Antibody changes at the surface of a CBS domain-containing protein

The target is a CBS domain-containing protein from Gammaproteobacteria, possibly one domain of a longer chain. Its site spans helices and loops that mix charged and hydrophobic side chains. The binder is an antibody Fv. All structures and binding effects described here are computed, and none has been measured.

Target sequence: MTRAGLKVRDYLTRSVITVTPETEITRAVSMLIGNDVSGLVVTDGADHVLGILTERDCIRTATQSGYFDELGGPVSDFMSAPAISVSPDDDLVEIAMRFVDSKYRRFPVVENGRLVGIICRRDVLRALLRSPWFAQPGL

Starting Fv: VH: EVQLQQSGPELVKPGASVKISCKTSGYSFTDYNMYWVKQSLGKSLEWIGGNDPYYGKITYKQFFKGKATLTVDKSSSTAYMELRSLTSEDSAVYYCARESFRPRRVMVFWGQGTSVTVSS VL: DIVMTQSQKFMSTSVGDRVSVTCKSSQNVYELLAWYQQKPGQSPKALIYSASRRFSGVPDHFTGSGSGTDFTLTISNVQSADLAEYFCQQYLGEVNTFGGGTKLEIK

A model of the two together, with the target as the first chain:
């Protein structure tokens, strides 16, 4: 049993919820809630990652009511850019350490400049529970 | 009101280092990115890099990797840029700038600028 | 990095004229384009975001237009106070980049 077998590609979530820079912020909030996700990846029409819109971004936007037009505005006004992303070939244990050492809750997974998935803290925990390393008793 | 106060002018010798401070007030320091911009005399604005103090993310334009180091001190609401191995090409005015609320990444609050002169 | 090109370094005009400052990006930046004004001896001032939207307090004789790769800042009814250098900036990419600037000179 080797640690070298834990790669992001084997544990990522492939069905990523995405929006475009032009998507209205209120629709993006509806998508966060409706899909029960804490962040949306902002892409162009060719799956290039342009940024990320988090629940935090949306909450900050909502609490600053004196700064909005009545209609809210496009995602590109409020998104975080650039997005910090990871590779499918990255070591999952190293990704786990990045979650421990930072406030990030998720990373877009990018291969050849294109979005291929997302890795979140929950995906790491699922992988650790399935690992023989984690299941071995320390008696 | 938002204010960005930069440290004073620097006259330094080639090969030295300089550390420019940008003390902020009037807002929550970790809520906004801080950017740094170089302007040589009679030249364009050059984006150096940015610091997201909430996530601790630092981004550099490739040319400035190894030349500039961006840091922050959250307890004093102060951003710093250190320039190392100075040459005459580094003589410029350096600005710190905070992004707007809407949109993000566009710089609307600027420091007064710090003049750095590298002379033999 | 995305290269921003302002092909005219200098433009000369008269009070009351209409002038257009152009900016071209090396790739599609959608509408994520800002314009800045810098008067002599001052820090830059943001004028326009999202290619065409004015920041609060910016006079309405400044008009931004364009999308994708081709952008224009139009100054109608030029005033002596408009003596400045104008810069475009893209904010799509990982690294934000400025154009080379256009100095507006009033005759």
């Amino acid at each position: 049993m080797t640690r070298a077998g834990l790669k992001v590609r084997d544990y990522l979530t492939r069905s990523v919820i995405t929006v475009t820079p032009e998507t209205e912020i209120t629709r993006a909030v509806s998508m966060l809630i409706g899909n029960d996700v804490s962040g949306l990846v902002v892409t162009d029409g060719a799956d290039h990652v342009l940024g990320i819109l988090t629940e935090r971004d949306c909450i900050r936007t909502a609490t600053q009511s004196g700064y909005f037009d009545e209609l809210g505005g496009p995602v590109s006004d409020f998104m975080s850019a650039p997005a910090i992303s990871v590779s499918p070939d990255d070591d999952l244990v190293e990704i786990a350490m990045r979650f421990v050492d930072s406030k990030y809750r998720r990373f877009p997974v990018v291969e050849n400049g294109r979005l291929v998935g997302i890795i979140c803290r929950r995906d790491v925990l699922r992988a650790l529970l399935r690992s023989p390393w984690f299941a071995q008793p320390g008696l | 009101e938002v204010q960005l106060q930069q440290s004073g002018p620097e006259l330094v010798k080639p090969g030295a280092s300089v550390k420019i401070s940008c003390k902020t007030s009037g807002y929550s320091f970790t809520d906004y990115n801080m950017y740094w911009v170089k302007q040589s005399l009679g030249k364009s604005l050059e984006w150096i890099g940015g610091n997201d103090p909430y996530y601790g993310k630092i981004t550099y334009k490739q040319f400035f990797k190894g030349k500039a180091t961006l840091t922050v001190d959250k307890s004093s609401s102060t951003a710093y840029m250190e320039l190392r191995s100075l040459t005459s090409e580094d003589s410029a005015v350096y600005y710190c700038a905070r992004e707007s609320f809407r949109p993000r990444r566009v710089m609307v609050f600027w420091g007064q600028g710090t003049s750095v002169t590298v002379s033999s | 990095d995305i290269v921003m090109t302002q092909s005219q370094k200098f433009m000369s005009t008269s009070v009351g004229d209409r002038v257009s400052v152009t900016c071209k990006s090396s790739q599609n930046v959608y509408e994520l384009l800002a314009w800045y004004q810098q008067k002599p001896g001052q820090s830059p001032k943001a004028l326009i975001y999202s290619a065409s939207r004015r920041f609060s307090g910016v006079p309405d004789h400044f008009t931004g237009s364009g999308s994708g790769t081709d952008f224009t800042l139009t100054i109608s009814n030029v005033q002596s106070a408009d003596l400045a250098e104008y810069f475009c900036q893209q904010y799509l990419g990982e690294v934000n980049t400025f154009g080379g600037g256009t100095k507006l000179e009033i005759k």

The prefixes H: and L: mark the binder's heavy and light chains, and target residues have no prefix. Numbering is sequential along each chain.

At the start, CDR-H3 lies against Thr61, Gln64, Asp77 and Phe78, with salt bridges from H:Arg102 to Asp77 and from H:Arg104 to Asp57. H:Asp31 pairs with Arg56, CDR-H2 covers Ile84, Lys103 and Tyr104, and the light chain reaches Asp44, Leu50 and Pro82.

1. Aspartate in place of H:Gly56 is predicted to boost binding. Neither residue at this CDR-H2 position holds a lasting target contact, but H:Tyr54 gains a backbone hydrogen bond to Lys103, and H:Arg102 a salt bridge with Glu70. The benefit may be indirect, perhaps through loop shape. The change is carried forward.

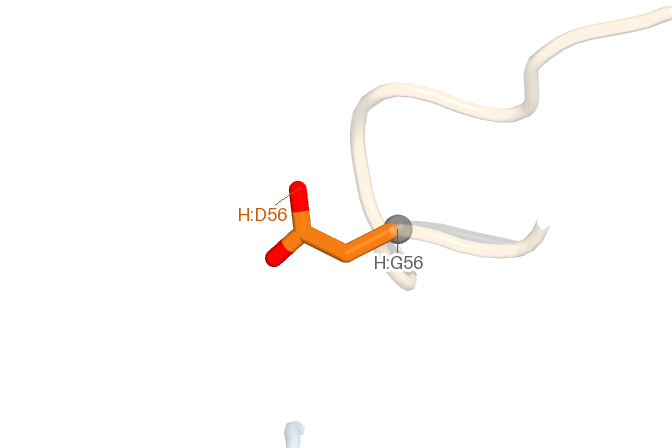
Aspartate in place of H:Gly56, with old in gray and new in orange; target residues, blue in close-ups, are too distant to appear. Dashes in these pictures mark polar contacts in a single prediction; the text goes by what most predictions agree on, which may be fewer bonds.

2. With glutamate in place of H:Lys57 and tryptophan in place of L:Tyr30, the mutant is less likely to bind, by the model, than the best design so far. Glutamate rests on Tyr104 instead of Ile84. Tryptophan still covers Asp44 and Leu50 but lacks tyrosine's hydrogen bond to Asp44, and the Glu70 salt bridge also disappears. Either change could be responsible, and neither is kept.

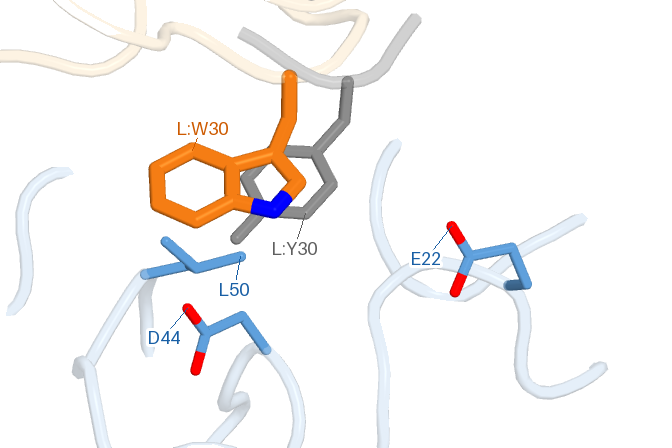
Tryptophan in place of L:Tyr30, with Glu22, Asp44 and Leu50.

3. Glutamine in place of H:Phe101 and phenylalanine in place of L:Leu92 are predicted to diminish binding. The original CDR-H3 ring lies against Arg60, Thr61, Gln64 and Phe78, whereas glutamine only grazes this area. Both light-chain residues contact Leu50, so lost aromatic packing is the likelier cause. The pair is dropped.

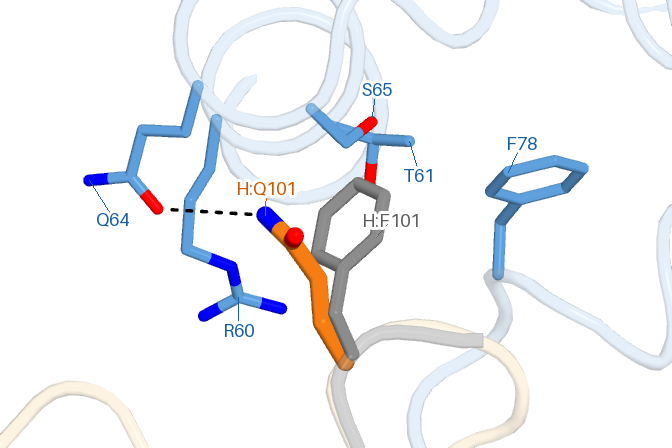
Glutamine in place of H:Phe101, with Arg60, Thr61, Gln64, Ser65 and Phe78.

4. Alanine in place of H:Pro103 makes the design far less likely to bind, by the model. Proline sits against Asp77, which alanine hardly reaches. Although L:Tyr49 now meets Asp77, H:Arg102 stops packing there and H:Arg104 loses its hydrogen bond to Ser80. Proline's rigid ring probably helps position both neighboring arginines, and it stays.

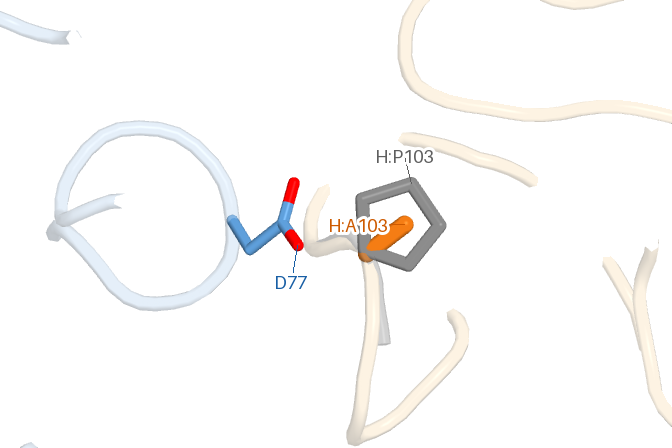
Alanine in place of H:Pro103, beside Asp77.

5. Tyrosine in place of H:Lys57, together with lysine in place of L:Glu31, is predicted to boost binding. Tyrosine contacts Ile84 as lysine does, and its ring may better suit that hydrophobic side chain. The CDR-L1 position has no stable contact before or after. The two contributions cannot be separated, and both changes are carried forward.

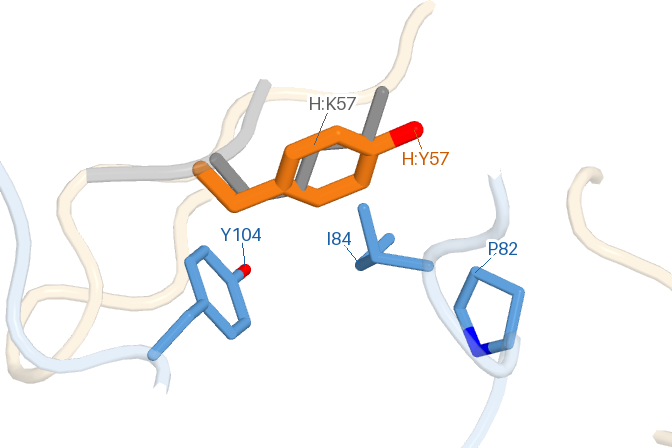
Tyrosine in place of H:Lys57, with Pro82, Ile84 and Tyr104.

6. A mutant with phenylalanine in place of H:Tyr55 and methionine in place of H:Arg105 is far less likely to bind, by the model. Phenylalanine retains the packing against Lys103 and Tyr104, and methionine that against Ala81. A hydroxyl and a positive charge are removed, but the contacts do not explain so large a loss. Neither change is kept.

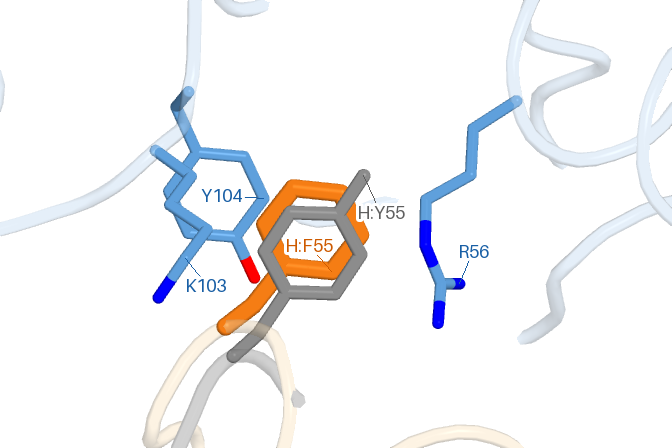
Phenylalanine in place of H:Tyr55, with Arg56, Lys103 and Tyr104.

7. Glutamine in place of H:Tyr55 and lysine in place of H:Tyr57 are predicted to diminish binding sharply. Glutamine holds Tyr104 but loses Lys103, while the restored lysine still meets Ile84. Removing two rings may leave CDR-H2 with too little packing surface. Both tyrosines stay.

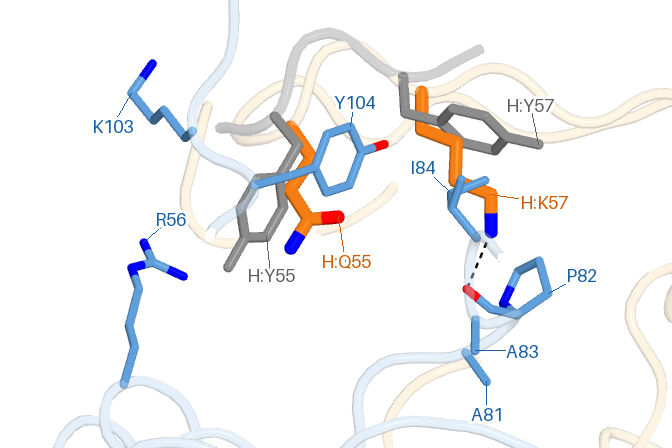
Glutamine in place of H:Tyr55 and lysine in place of H:Tyr57, with target residues including Pro82, Ile84, Lys103 and Tyr104.

8. Lysine in place of H:Tyr55 and phenylalanine in place of L:Tyr49 leave the design less likely to bind, by the model. Lysine keeps the Tyr104 contact but loses Lys103, whose like charge may disfavor it. The light-chain framework position only brushes Asp77 in either form, suggesting that the heavy-chain change matters more. The mutant is set aside.

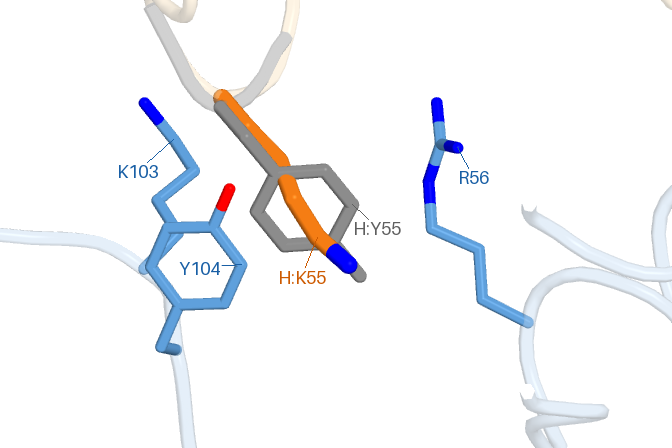
Lysine in place of H:Tyr55, with Arg56, Lys103 and Tyr104.

9. Arginine in place of H:Tyr55, paired with lysine in place of H:Pro103, is predicted to diminish binding greatly. Arginine leaves Lys103, lies against Ile84 and Tyr104, and makes backbone-mediated hydrogen bonds with Pro82 and Tyr104. Lysine still contacts Asp77, but H:Arg102 loses its packing and salt bridge there, and H:Phe101 loses Thr61. Disturbance of CDR-H3 plausibly outweighs the new bonds. Both changes are dropped.

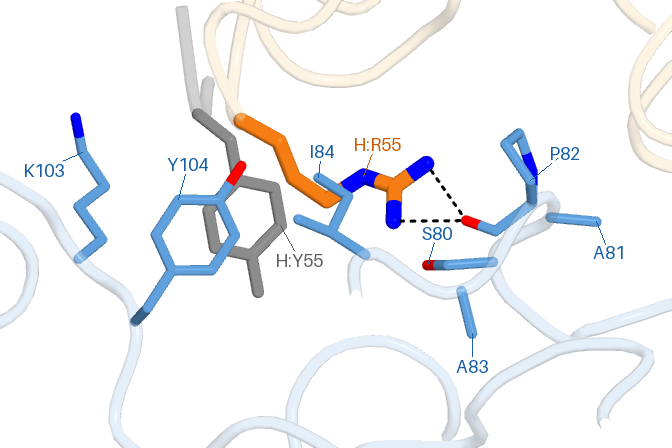
Arginine in place of H:Tyr55, with target residues including Pro82, Ile84, Lys103 and Tyr104.

10. With asparagine in place of H:Tyr55 and arginine in place of H:Ser100, binding is less likely, by the model. Asparagine touches Tyr104 but seems too short to reach Lys103 as well, as tyrosine does. Neither serine nor arginine at the CDR-H3 position engages the target steadily. The best design so far stands.

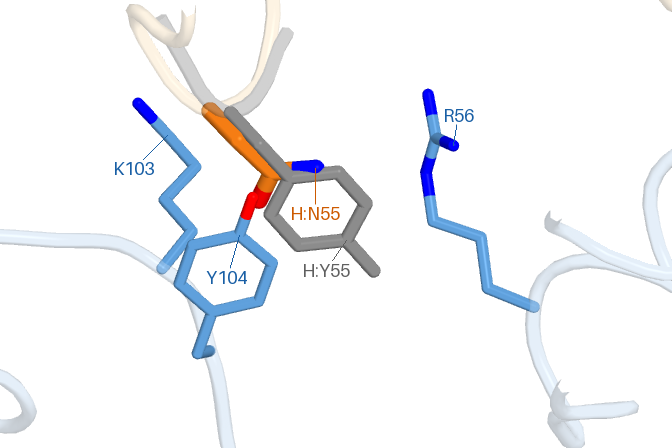
Asparagine in place of H:Tyr55, with Arg56, Lys103 and Tyr104.

11. Arginine in place of H:Tyr54 and tryptophan in place of H:Arg104 are predicted to diminish binding severely. The mutant cannot be placed reliably on the target, so its contacts are unknown. Tyrosine lies against Arg56 and Lys103, where another positive charge could be repelled, and tryptophan cannot reproduce the salt bridge to Asp57. Neither change is kept.

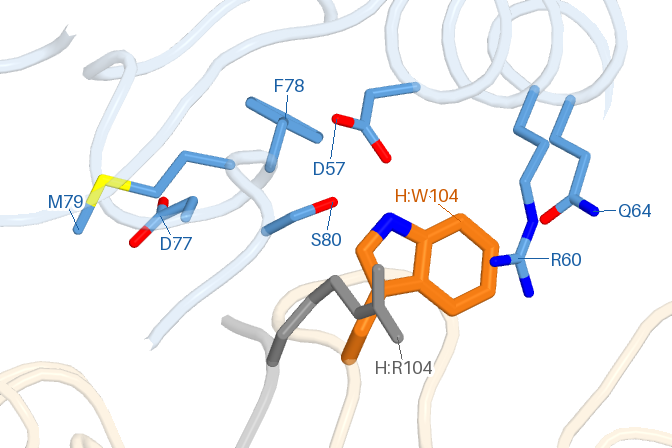
Tryptophan in place of H:Arg104, with target residues including Asp57, Arg60, Asp77 and Ser80.

12. Serine in place of H:Phe29 and alanine in place of L:Leu32 make the design more likely to bind, by the model. The CDR-H1 position has no lasting contact in either form. Leucine skims Ser76 and Met79, and alanine only Ser76. Elsewhere, L:Tyr30 trades packing against Asp44 for Pro21 and Glu22, and L:Ser50 gains a hydrogen bond to Asp77 as H:Arg102 loses its hold there. The smaller side chains may let the loops settle differently, though neither is tested alone. Both are carried forward.

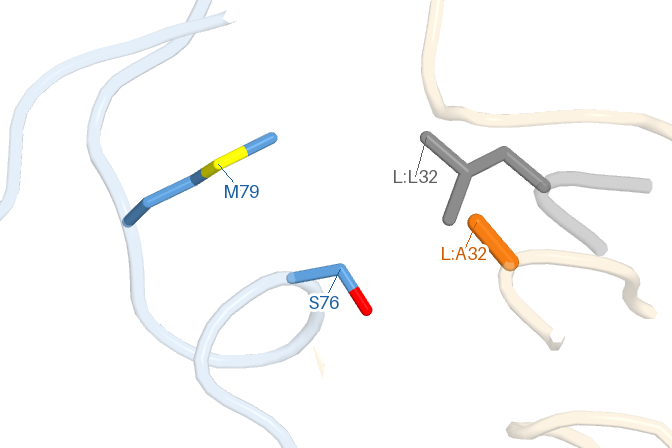
Alanine in place of L:Leu32, with Ser76 and Met79.

13. Glutamine in place of H:Tyr32 and isoleucine in place of L:Ser50 leave predicted binding about the same. Glutamine gives up a faint contact with Arg60, and isoleucine exchanges serine's hydrogen bond for packing against Pro74 and Asp77. Salt bridges from H:Asp31 to Arg60 and from H:Arg102 to Asp77 appear, so gains and losses may cancel. The pair is not adopted.

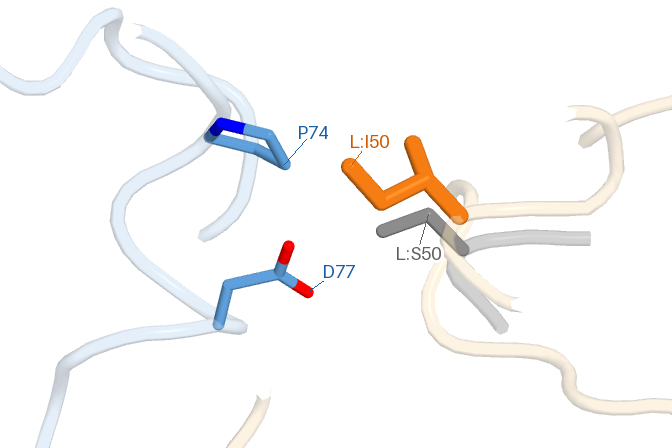
Isoleucine in place of L:Ser50, with Pro74 and Asp77.

14. With tyrosine in place of H:Thr59, the mutant is about as likely to bind, by the model, as the best design so far. The ring rests on Pro82, which threonine only grazes, but the added contact brings no evident benefit. Threonine stays.

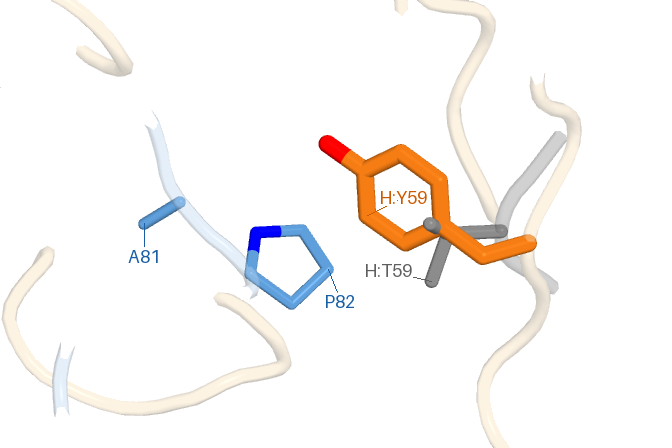
Tyrosine in place of H:Thr59, with Ala81 and Pro82.

15. Glutamate in place of H:Pro103 and tyrosine in place of L:Leu92 are predicted to diminish binding greatly. No dependable bound structure emerges, so explanations are tentative. Glutamate removes proline's constraint and could repel Asp77, while tyrosine might crowd leucine's spot against Pro21 and Leu50. Both are dropped.

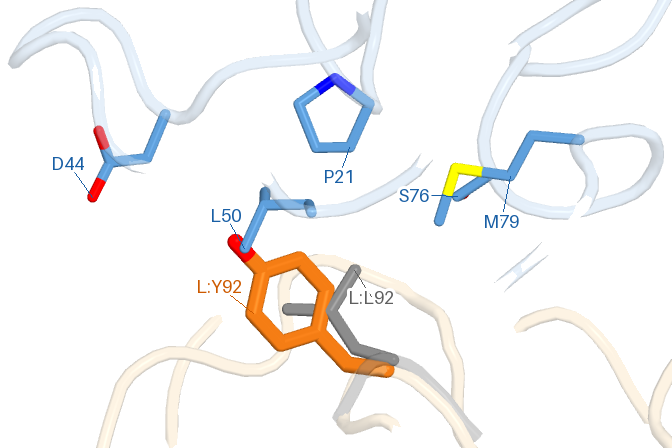
Tyrosine in place of L:Leu92, overlaid on the earlier design's pose, with Pro21, Asp44, Leu50, Ser76 and Met79.

The best design overall is mutant 12, which by the model is far more likely to bind than the starting Fv. It carries H:Ser29, H:Asp56, H:Tyr57, L:Lys31 and L:Ala32.

Final Fv: VH: EVQLQQSGPELVKPGASVKISCKTSGYSSTDYNMYWVKQSLGKSLEWIGGNDPYYDYITYKQFFKGKATLTVDKSSSTAYMELRSLTSEDSAVYYCARESFRPRRVMVFWGQGTSVTVSS VL: DIVMTQSQKFMSTSVGDRVSVTCKSSQNVYKALAWYQQKPGQSPKALIYSASRRFSGVPDHFTGSGSGTDFTLTISNVQSADLAEYFCQQYLGEVNTFGGGTKLEIK

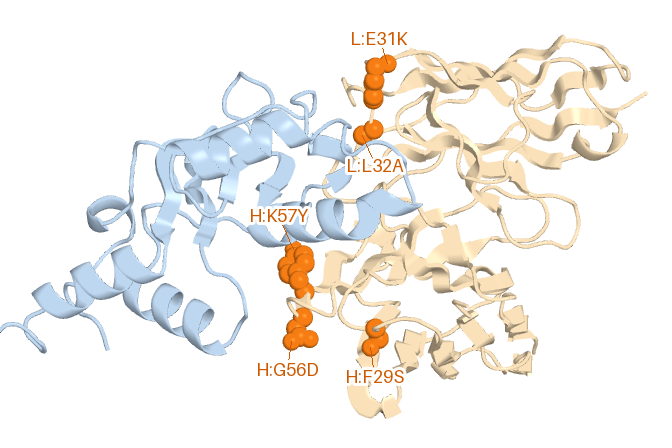
The final complex, with the target pale blue, the binder pale orange and side chains that differ from the start as orange spheres.

For this target, the predictions favor a CDR-H3 with a rigid proline flanked by arginines. H:Pro103 sits on Asp77, H:Arg104 pairs with Asp57, H:Arg102 and H:Arg105 hydrogen-bond to the target backbone, and aromatic H:Phe101 covers the helix at Arg60, Thr61 and Gln64. They also favor tyrosines in CDR-H2, with H:Tyr54 against Arg56 and Lys103, H:Tyr55 across Lys103 and Tyr104, and H:Tyr57 on Pro82 and Ile84. Around this core, acidic H:Asp31 pairs with Arg56, L:Tyr30 and L:Leu92 pack around Pro21, and L:Ser50 and L:Tyr91 offer hydrogen bonds to Asp77. Positions with little direct contact matter too, as H:Asp56 and the small pair H:Ser29 and L:Ala32 suggest.

The clearest change to avoid is loss of H:Pro103. The predictions also disfavor polar or charged replacements for the interface rings, and removal of H:Arg104 or H:Arg105, although that evidence comes only from paired changes.